Side-chain changes in a minibinder against a PaaI family thioesterase

The target is a PaaI family thioesterase from Hyphomicrobiales.

Target sequence: MPPRPDTRGLIERIGASDRHEFGDFFISRLLGLRIEYPTGGCDVTFEVVPELTNPVGTLHGGIMATAIDVSMGHLLFKTHASPAATLEMKIQYLAPALVGEMVVCRASFLRAGKSINYVRSEARNASTEALYAFATATWKATKPSGNEGRQS

Starting binder sequence: SEEIRAEARALMEEAIAEGKKQGMDEEHIEDTQEMLENLIALLDPEKALELVKEVVEDYYEEVEEVAKKRAQ

Folding the sequences together gives this model.
């Protein structure tokens, strides 16, 4: 029998819960995200495991973008108590994140508004504070509606 | 399309100038301008104009609050 693949940790995280809500959802478990709310912000932390790397052996840029998006979306949800949609996002990738490193994405407001919000998130090495990526995005908080169908 | 983006840019520039005139915090002005420039550059022109109008409307309310406090 061949040894089990390196994906065992990811599979076990997926199987840990069937919840689908802010703070605990399929992607958060798949990526091993820990979500915290310091004053005025949202921190998303995860470990770079081999399954999250690109063919070059560094954290996949799309996975980094997902973690960044989660940090911004949770900041918005915490602030507005409702879902929000990304209107645009720009990401600058400044340094590779390597297997075994802990990444923290720290989201905060650049301009808070009633509906339209400008947000930043910085993805850093949790130990050294080295900057992996920097993002800005514009988000629109959505209103709950019983008659209009799904938003965003 | 370029006409719509030009309209959005004119709205942005007028609002930013008014904020400077009324003494809005410089960092807040810069962040607002950066946001509006992103909307104008990156989104569909009609959507960009719609969103710029919404942001500018909120921004003018903020400018009015600053002006009221300075008059006190």
């Amino acid at each position: 029998m061949p040894p089990r693949p390196d994906t065992r940790g990811l599979i076990e995280r997926i199987g840990a819960s069937d919840r689908h809500e802010f703070g605990d959802f399929f992607i958060s478990r798949l990526l091993g995200l820990r979500i915290e709310y310091p004053t005025g912000g949202c921190d998303v932390t995860f470990e770079v495991v081999p399954e999250l790397t690109n063919p070059v052996g560094t954290l996949h840029g799309g996975i980094m973008a997902t973690a960044i998006d989660v940090s911004m979306g949770h900041l918005l949800f915490k602030t507005h108590a409702s879902p929000a949609a990304t209107l645009e996002m720009k990401i600058q990738y400044l340094a590779p994140a390597l297997v075994g490193e802990m990444v923290v994405c720290r989201a905060s407001f650049l301009r808070a508004g009633k509906s339209i919000n400008y947000v930043r998130s910085e993805a850093r090495n949790a130990s050294t504070e080295a900057l992996y990526a920097f993002a800005t995005a514009t988000w629109k908080a959505t209103k709950p509606s019983g008659n209009e169908g799904r938003q965003s | 399309s370029e006409e719509i983006r030009a309209e959005a840019r004119a709205l942005m520039e007028e609002a930013i100038a008014e904020g400077k005139k009324q003494g809005m915090d410089e960092e807040h002005i810069e962040d607002t301008q950066e946001m509006l420039e992103n909307l104008i550059a990156l989104l569909d022109p009609e959507k960009a104009l719609e969103l710029v109008k919404e942001v500018v409307e909120d921004y003018y309310e903020e400018v009015e609050e600053v002006a009221k406090k300075r008059a006190q």

All structures and binding changes described here are computational predictions, not experimental observations.

The starting binder serves as the first template. Bearing the changes Leu39 to Glu and Asp58 to Glu, it is predicted to bind less strongly. In the template, Leu39 on helix 2 rests against target Thr138, while Asp58 on helix 3 grazes target Arg111 and Lys114. The mutant cannot be placed reliably. Burying a charge at position 39 may be costly, but the two effects are not separated.

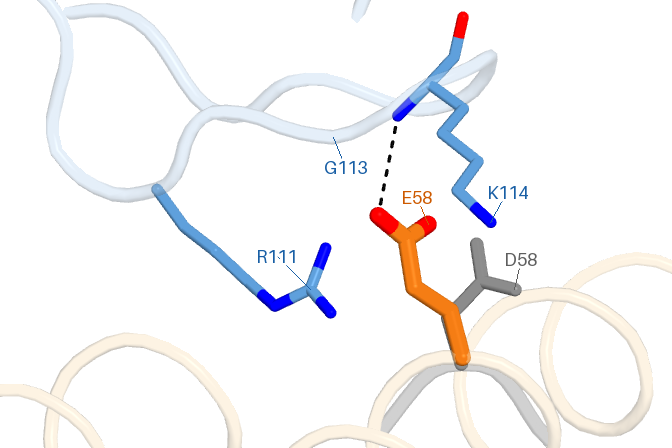
Asp58 to Glu near target Arg111, Gly113 and Lys114, with the old side chain in gray, the new one in orange and target residues in blue. These views use one predicted model apiece and draw its polar contacts as dashes; the discussion ignores those that don't recur across predictions.

The mutant with only Asp58 to Gln underperforms the template in predicted binding. Gln58 reaches target Gly113 and hydrogen bonds to the backbone of target Lys114, while binder Met35 trades contact with target Asn117 for Arg111. The new contacts may be worth less than a negative charge near two basic target residues. Asp58 stays.

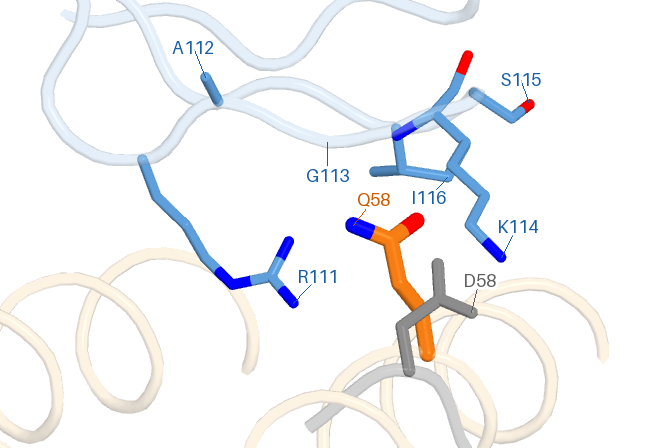
Asp58 to Gln, with the target segment from Arg111 to Ile116.

Following Val55 to Trp, the target is expected to be bound far worse than by the template. Val55, on helix 3, makes a hydrophobic contact with target Ile116, and the mutant has no dependable binding pose. The indole ring is probably too large for the space that valine fills.

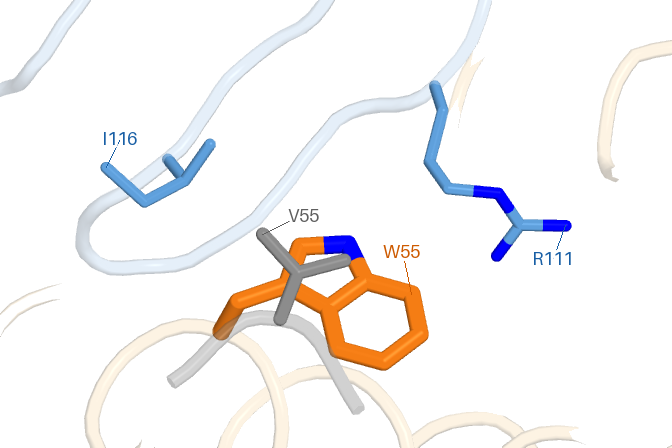
Val55 to Trp beside target Arg111 and Ile116.

With His28 to Tyr, Glu34 to Asn, Leu43 to Val and Val55 to Tyr, the binder is predicted to bind far less strongly. In the template, His28 lies against target Arg111, Glu34 hydrogen bonds to target Tyr118, and the loop residue Leu43 brushes target Leu87 and Glu88. The mutant's placement is uncertain. Another aromatic ring facing target Ile116 from position 55 is a plausible cause, although any of the changes could contribute.

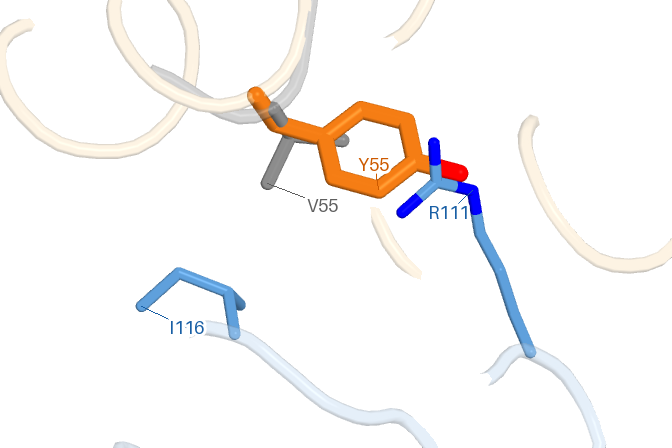
Val55 to Tyr, overlaid on the template's pose, with target Arg111 and Ile116.

The mutant combining Glu34 to Met, Glu54 to Met, Glu61 to Asp and Glu62 to Asn falls far below the template in computed binding. Glu54, Glu61 and Glu62 on helix 3 form salt bridges with target Lys140, Lys114 and Arg111, respectively. No trustworthy complex emerges for the mutant, perhaps because removing or shortening these acids spoils the match to a basic surface.

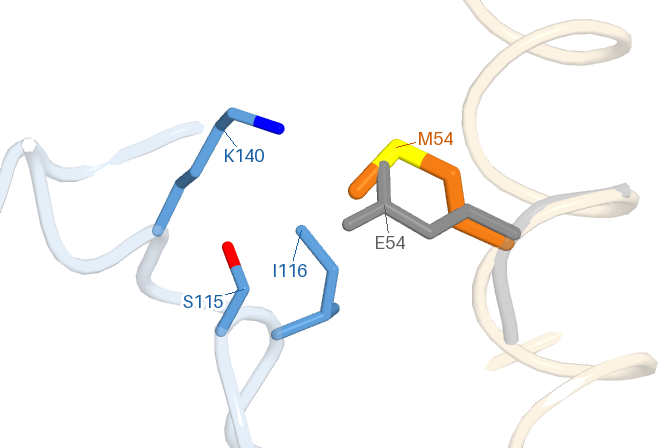
Glu54 to Met, overlaid on the template's pose, with target Ser115, Ile116 and Lys140.

After His28 to Asn and Leu42 to Ala, the target is predicted to be bound better than by the template. Both helix 2 side chains shrink. Asn28 only skims target Arg111, where histidine lay against it, and Ala42 keeps leucine's contact with target Glu88 but not with Lys90. Less bulk beside these charged residues may help, although the contacts alone do not explain the gain or assign it to either change. This mutant becomes the template.

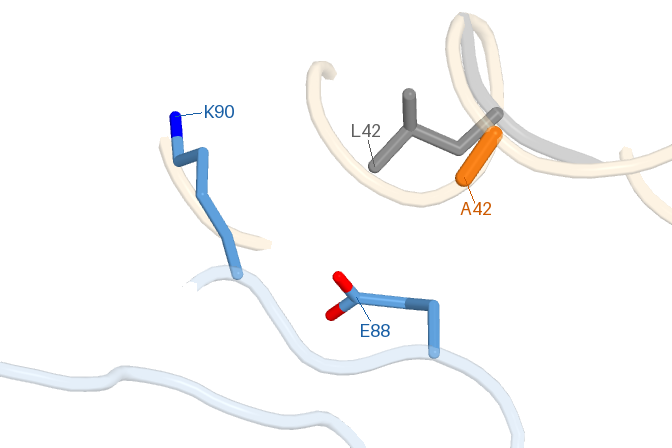
Leu42 to Ala beside target Glu88 and Lys90.

Carrying Met35 to Phe, the binder is modelled to bind far less strongly. Met35 extends from helix 2 across the target strand formed by Ile116, Asn117 and Tyr118. With phenylalanine there is no convincing pose, which suggests that a flexible, unbranched chain fits this surface in a way that a rigid ring cannot.

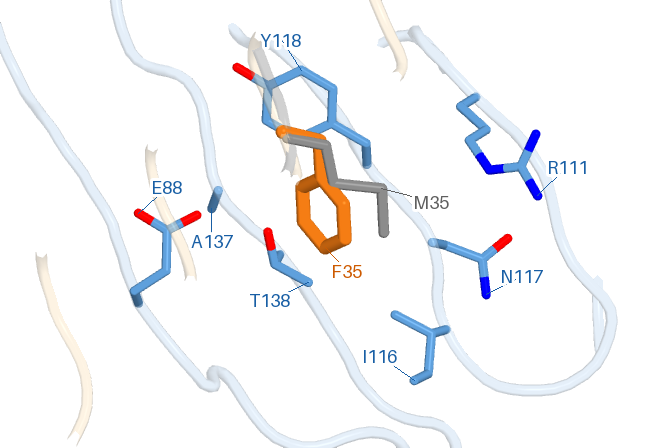
Met35 to Phe, overlaid on the template's pose, with target residues including Ile116, Asn117, Tyr118 and Thr138.

The Asp31 to Asn mutant outperforms the template in predicted binding. This helix 2 position touches target Leu110 with either side chain, but asparagine adds a hydrogen bond to that residue's backbone. Binder Asn38 also gains contact with target Glu88. An amide can donate a hydrogen bond to a backbone carbonyl whereas a carboxylate cannot, which probably accounts for the gain. Asn31 joins the template.

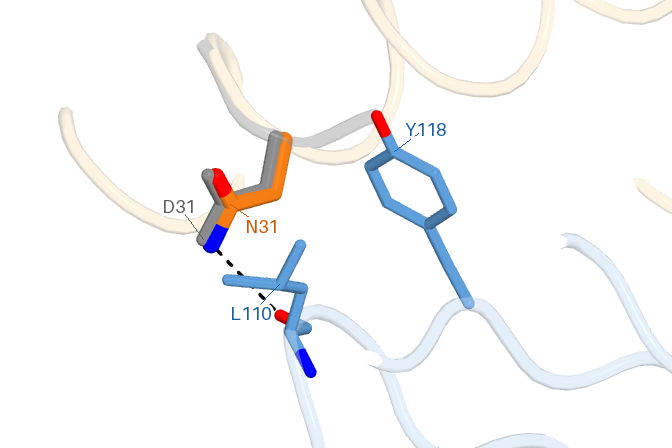
Asp31 to Asn beside target Leu110 and Tyr118.

Following Met35 to Trp, Glu54 to Tyr, Val55 to Tyr and Asp58 to Met, binding is expected to be far worse than with the template. Met35, Glu54 and Val55 all converge on target Ile116, and Glu54 also pairs with target Lys140. The mutant cannot be positioned with confidence. Crowding seems likely, given the earlier single aromatic changes at positions 35 and 55, and the loss of negative charge may add to it.

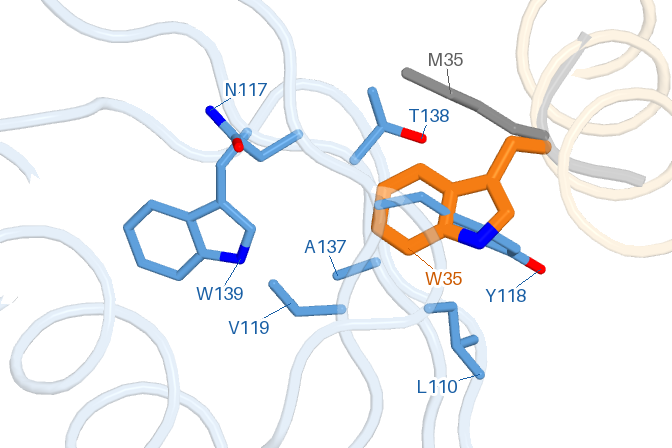
Met35 to Trp, overlaid on the template's pose, with target residues including Leu110, Asn117, Tyr118 and Thr138.

Bearing Met35 to Leu, Asn38 to Arg, Leu39 to Phe and Glu54 to Asp, the binder is predicted to bind far less strongly. Arg38 keeps a hydrogen bond to target Tyr118, adds one to Thr136 and forms a salt bridge with Glu88, while Phe39 reaches target Ile116 as well as Thr138. However, Leu35 retains only target Tyr118 among methionine's partners, and the shorter Asp54 loses the bridge to target Lys140. Binder Ala42 and Leu51 also part from target Glu88 and Leu87. The added contacts apparently cannot replace the original fit.

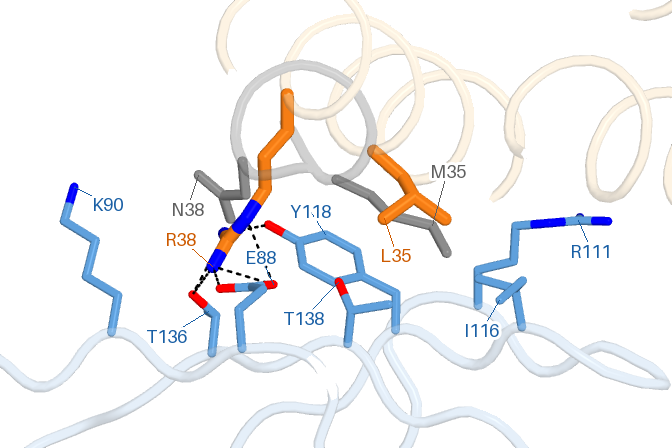
Asn38 to Arg and Met35 to Leu, with target residues including Glu88, Ile116, Tyr118, Thr136 and Thr138.

The mutant with Gln22 to Glu and Tyr59 to Phe parallels the template in computed binding. Position 22, on helix 1, has no persistent target contact in either form, and both rings at position 59 merely graze target Arg111, so the hydroxyl appears dispensable. Binder Asn28 gains a hydrogen bond to that arginine without evident benefit. Neither change is kept.

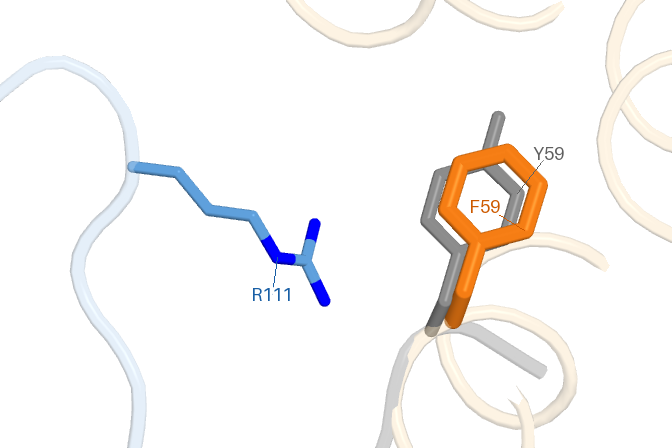
Tyr59 to Phe beside target Arg111.

After Glu37 to Gln, Ala41 to Glu, Leu43 to Gln and Lys47 to Thr, the target is predicted to be bound better than by the template. Glu41 on helix 2 forms a salt bridge with target Lys90, where alanine had no lasting contact. In the loop, Gln43 replaces a glancing touch on target Leu87 with a hydrogen bond to its backbone. Binder Leu39 and Asp58 also settle against target Leu87 and Lys114, respectively. Positions 37 and 47 have no stable target contact, making Glu41 and Gln43 the likelier contributors, though neither is tested alone. All four changes enter the template.

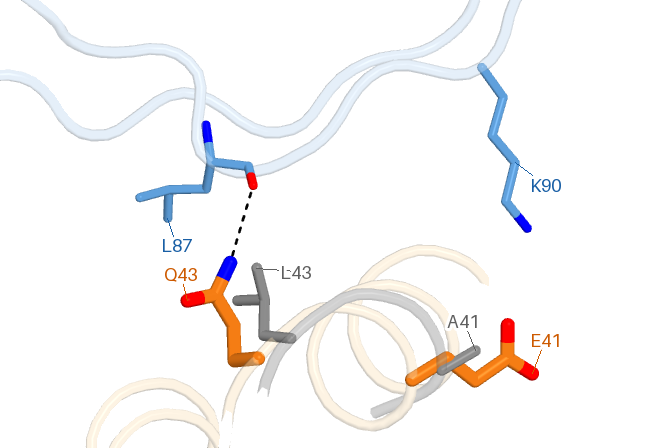
Leu43 to Gln and Ala41 to Glu, with target Leu87 and Lys90.

With Asn28 to His and Ala42 to Gln, the binder is expected to bind less strongly. His28 again leans on target Arg111, and Gln42 touches target Glu88 as alanine does. The bridge between binder Glu41 and target Lys90 disappears, as do the contacts of Leu39 with target Leu87 and Tyr59 with target Arg111. Larger residues here may displace useful neighbours, but positions 28 and 42 again change together and cannot be judged separately.

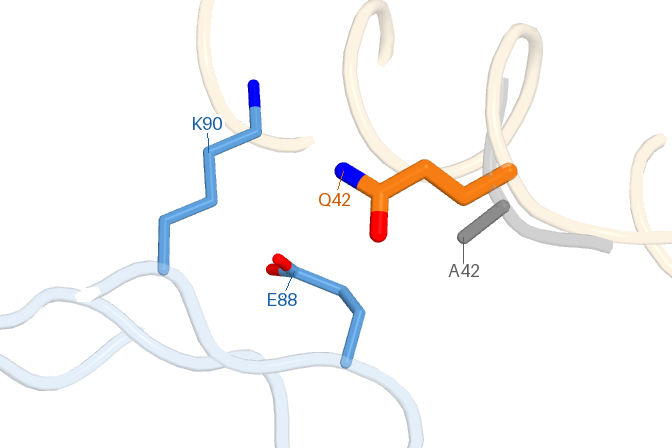
Ala42 to Gln beside target Glu88 and Lys90.

The mutant with Gln43 to Phe and Glu62 to Lys underperforms the template in modelled binding. Phe43 contacts target Leu87 but cannot supply glutamine's hydrogen bond. Lys62 bonds to the backbone of target Ala112, yet puts a positive charge beside target Arg111 in place of a salt bridge. That arginine now pairs with binder Asp58 and touches Met35 instead of Thr32. Both the repulsion and the lost backbone bond are plausible costs.

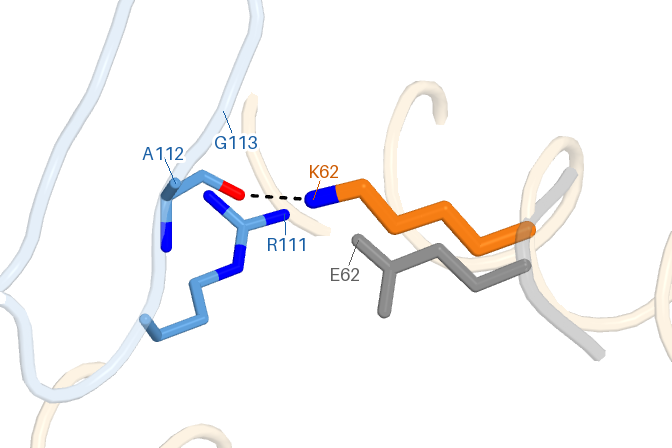
Glu62 to Lys beside target Arg111, Ala112 and Gly113.

Following Glu34 to Asp, Glu54 to Trp, Tyr59 to Arg and Glu62 to Arg, the target is predicted to be bound far worse than by the template. These changes remove the acidic partners of target Lys140 and Arg111, put arginines at two positions facing Arg111, and shorten a side chain that bonds to target Tyr118. No reliable pose is available, so charge repulsion and crowding near target Ile116 remain inferences.

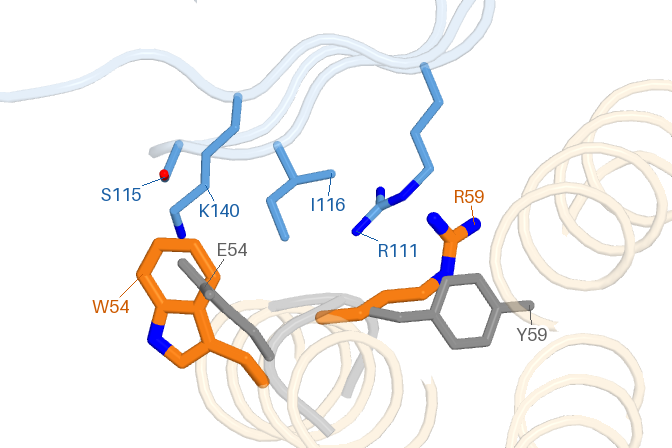
Glu54 to Trp and Tyr59 to Arg, overlaid on the template's pose, with target Arg111, Ser115, Ile116 and Lys140.

Carrying Glu34 to Gln, the binder has about the same predicted binding strength. Gln34 still lies against target Tyr118 but no longer hydrogen bonds to it, and binder Asn31 gains contact with the same tyrosine. The charge and hydrogen bond at this helix 2 position thus seem unimportant, or readily compensated. The template keeps Glu34.

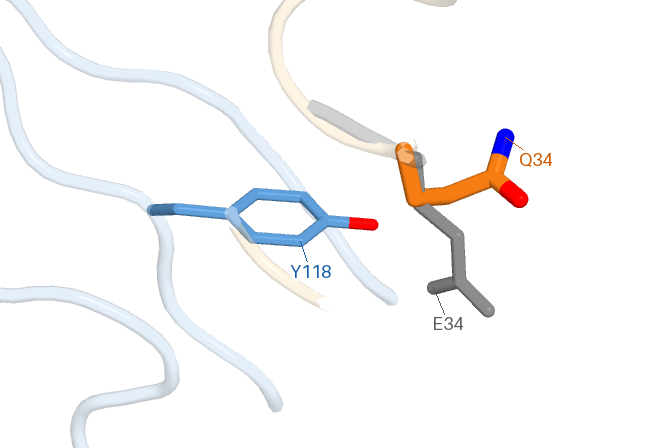
Glu34 to Gln beside target Tyr118.

The mutant with Glu54 to Ala and Val55 to Ala falls below the template in predicted binding. Ala54 gives up the salt bridge to target Lys140, the hydrogen bond to Ser115 and close contact with Ile116. Ala55 still touches target Ile116, while binder Met35 loses target Asn117. The contacts point mainly to position 54, although the smaller side chain at 55 may also matter. The template is unchanged.

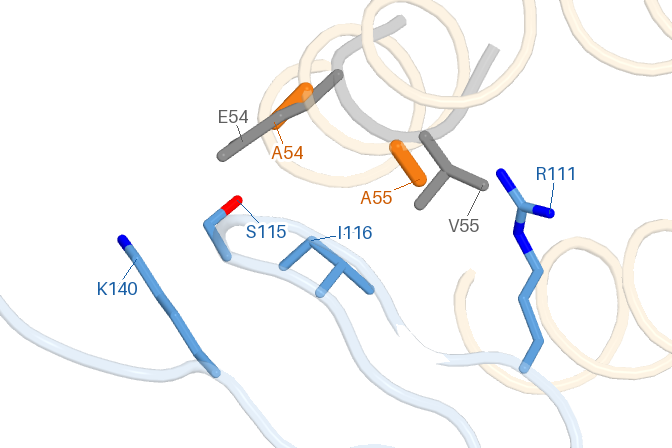
Glu54 to Ala and Val55 to Ala, with target Arg111, Ser115, Ile116 and Lys140.

The best design overall carries His28 to Asn, Asp31 to Asn, Glu37 to Gln, Ala41 to Glu, Leu42 to Ala, Leu43 to Gln and Lys47 to Thr. It is predicted to bind far better than the starting binder, and its interface is modelled with confidence.

Final binder sequence: SEEIRAEARALMEEAIAEGKKQGMDEENIENTQEMLQNLIEAQDPETALELVKEVVEDYYEEVEEVAKKRAQ

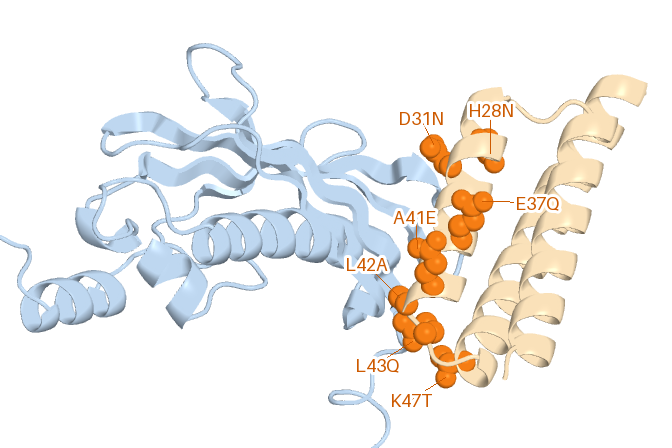
The final complex, with the target in pale blue, the binder in pale orange and side chains that differ from the start as orange spheres.

The predictions favor a binder that lays a compact, nonaromatic hydrophobic patch across the target's strands. Binder Met35 covers target Ile116, Asn117, Tyr118 and Thr138, while Leu39, Leu51 and Val55 complete the patch over target Leu87, Ile116 and Thr138. Around it, the favored arrangement has glutamates at binder positions 41, 54, 61 and 62 facing target Lys90, Lys140, Lys114 and Arg111, respectively, although the evidence for each comes from combined changes. Aspartate is preferred to glutamine at position 58. Amides at positions 31 and 43 reach the target backbone at Leu110 and Leu87, with Asn31 supported by a single change. Small residues at positions 28 and 42 are favored as a pair, while position 34 tolerates glutamine and position 59 appears to tolerate phenylalanine.

The predictions argue most clearly against aromatic rings at binder positions 35 and 55. They also disfavor mutants that put a charge at position 39, shorten or remove the acid at position 54, or bring positive charge near target Arg111. Added contacts bring no predicted benefit in these mutants when they come at the expense of the central hydrophobic fit or the surrounding charge pairing.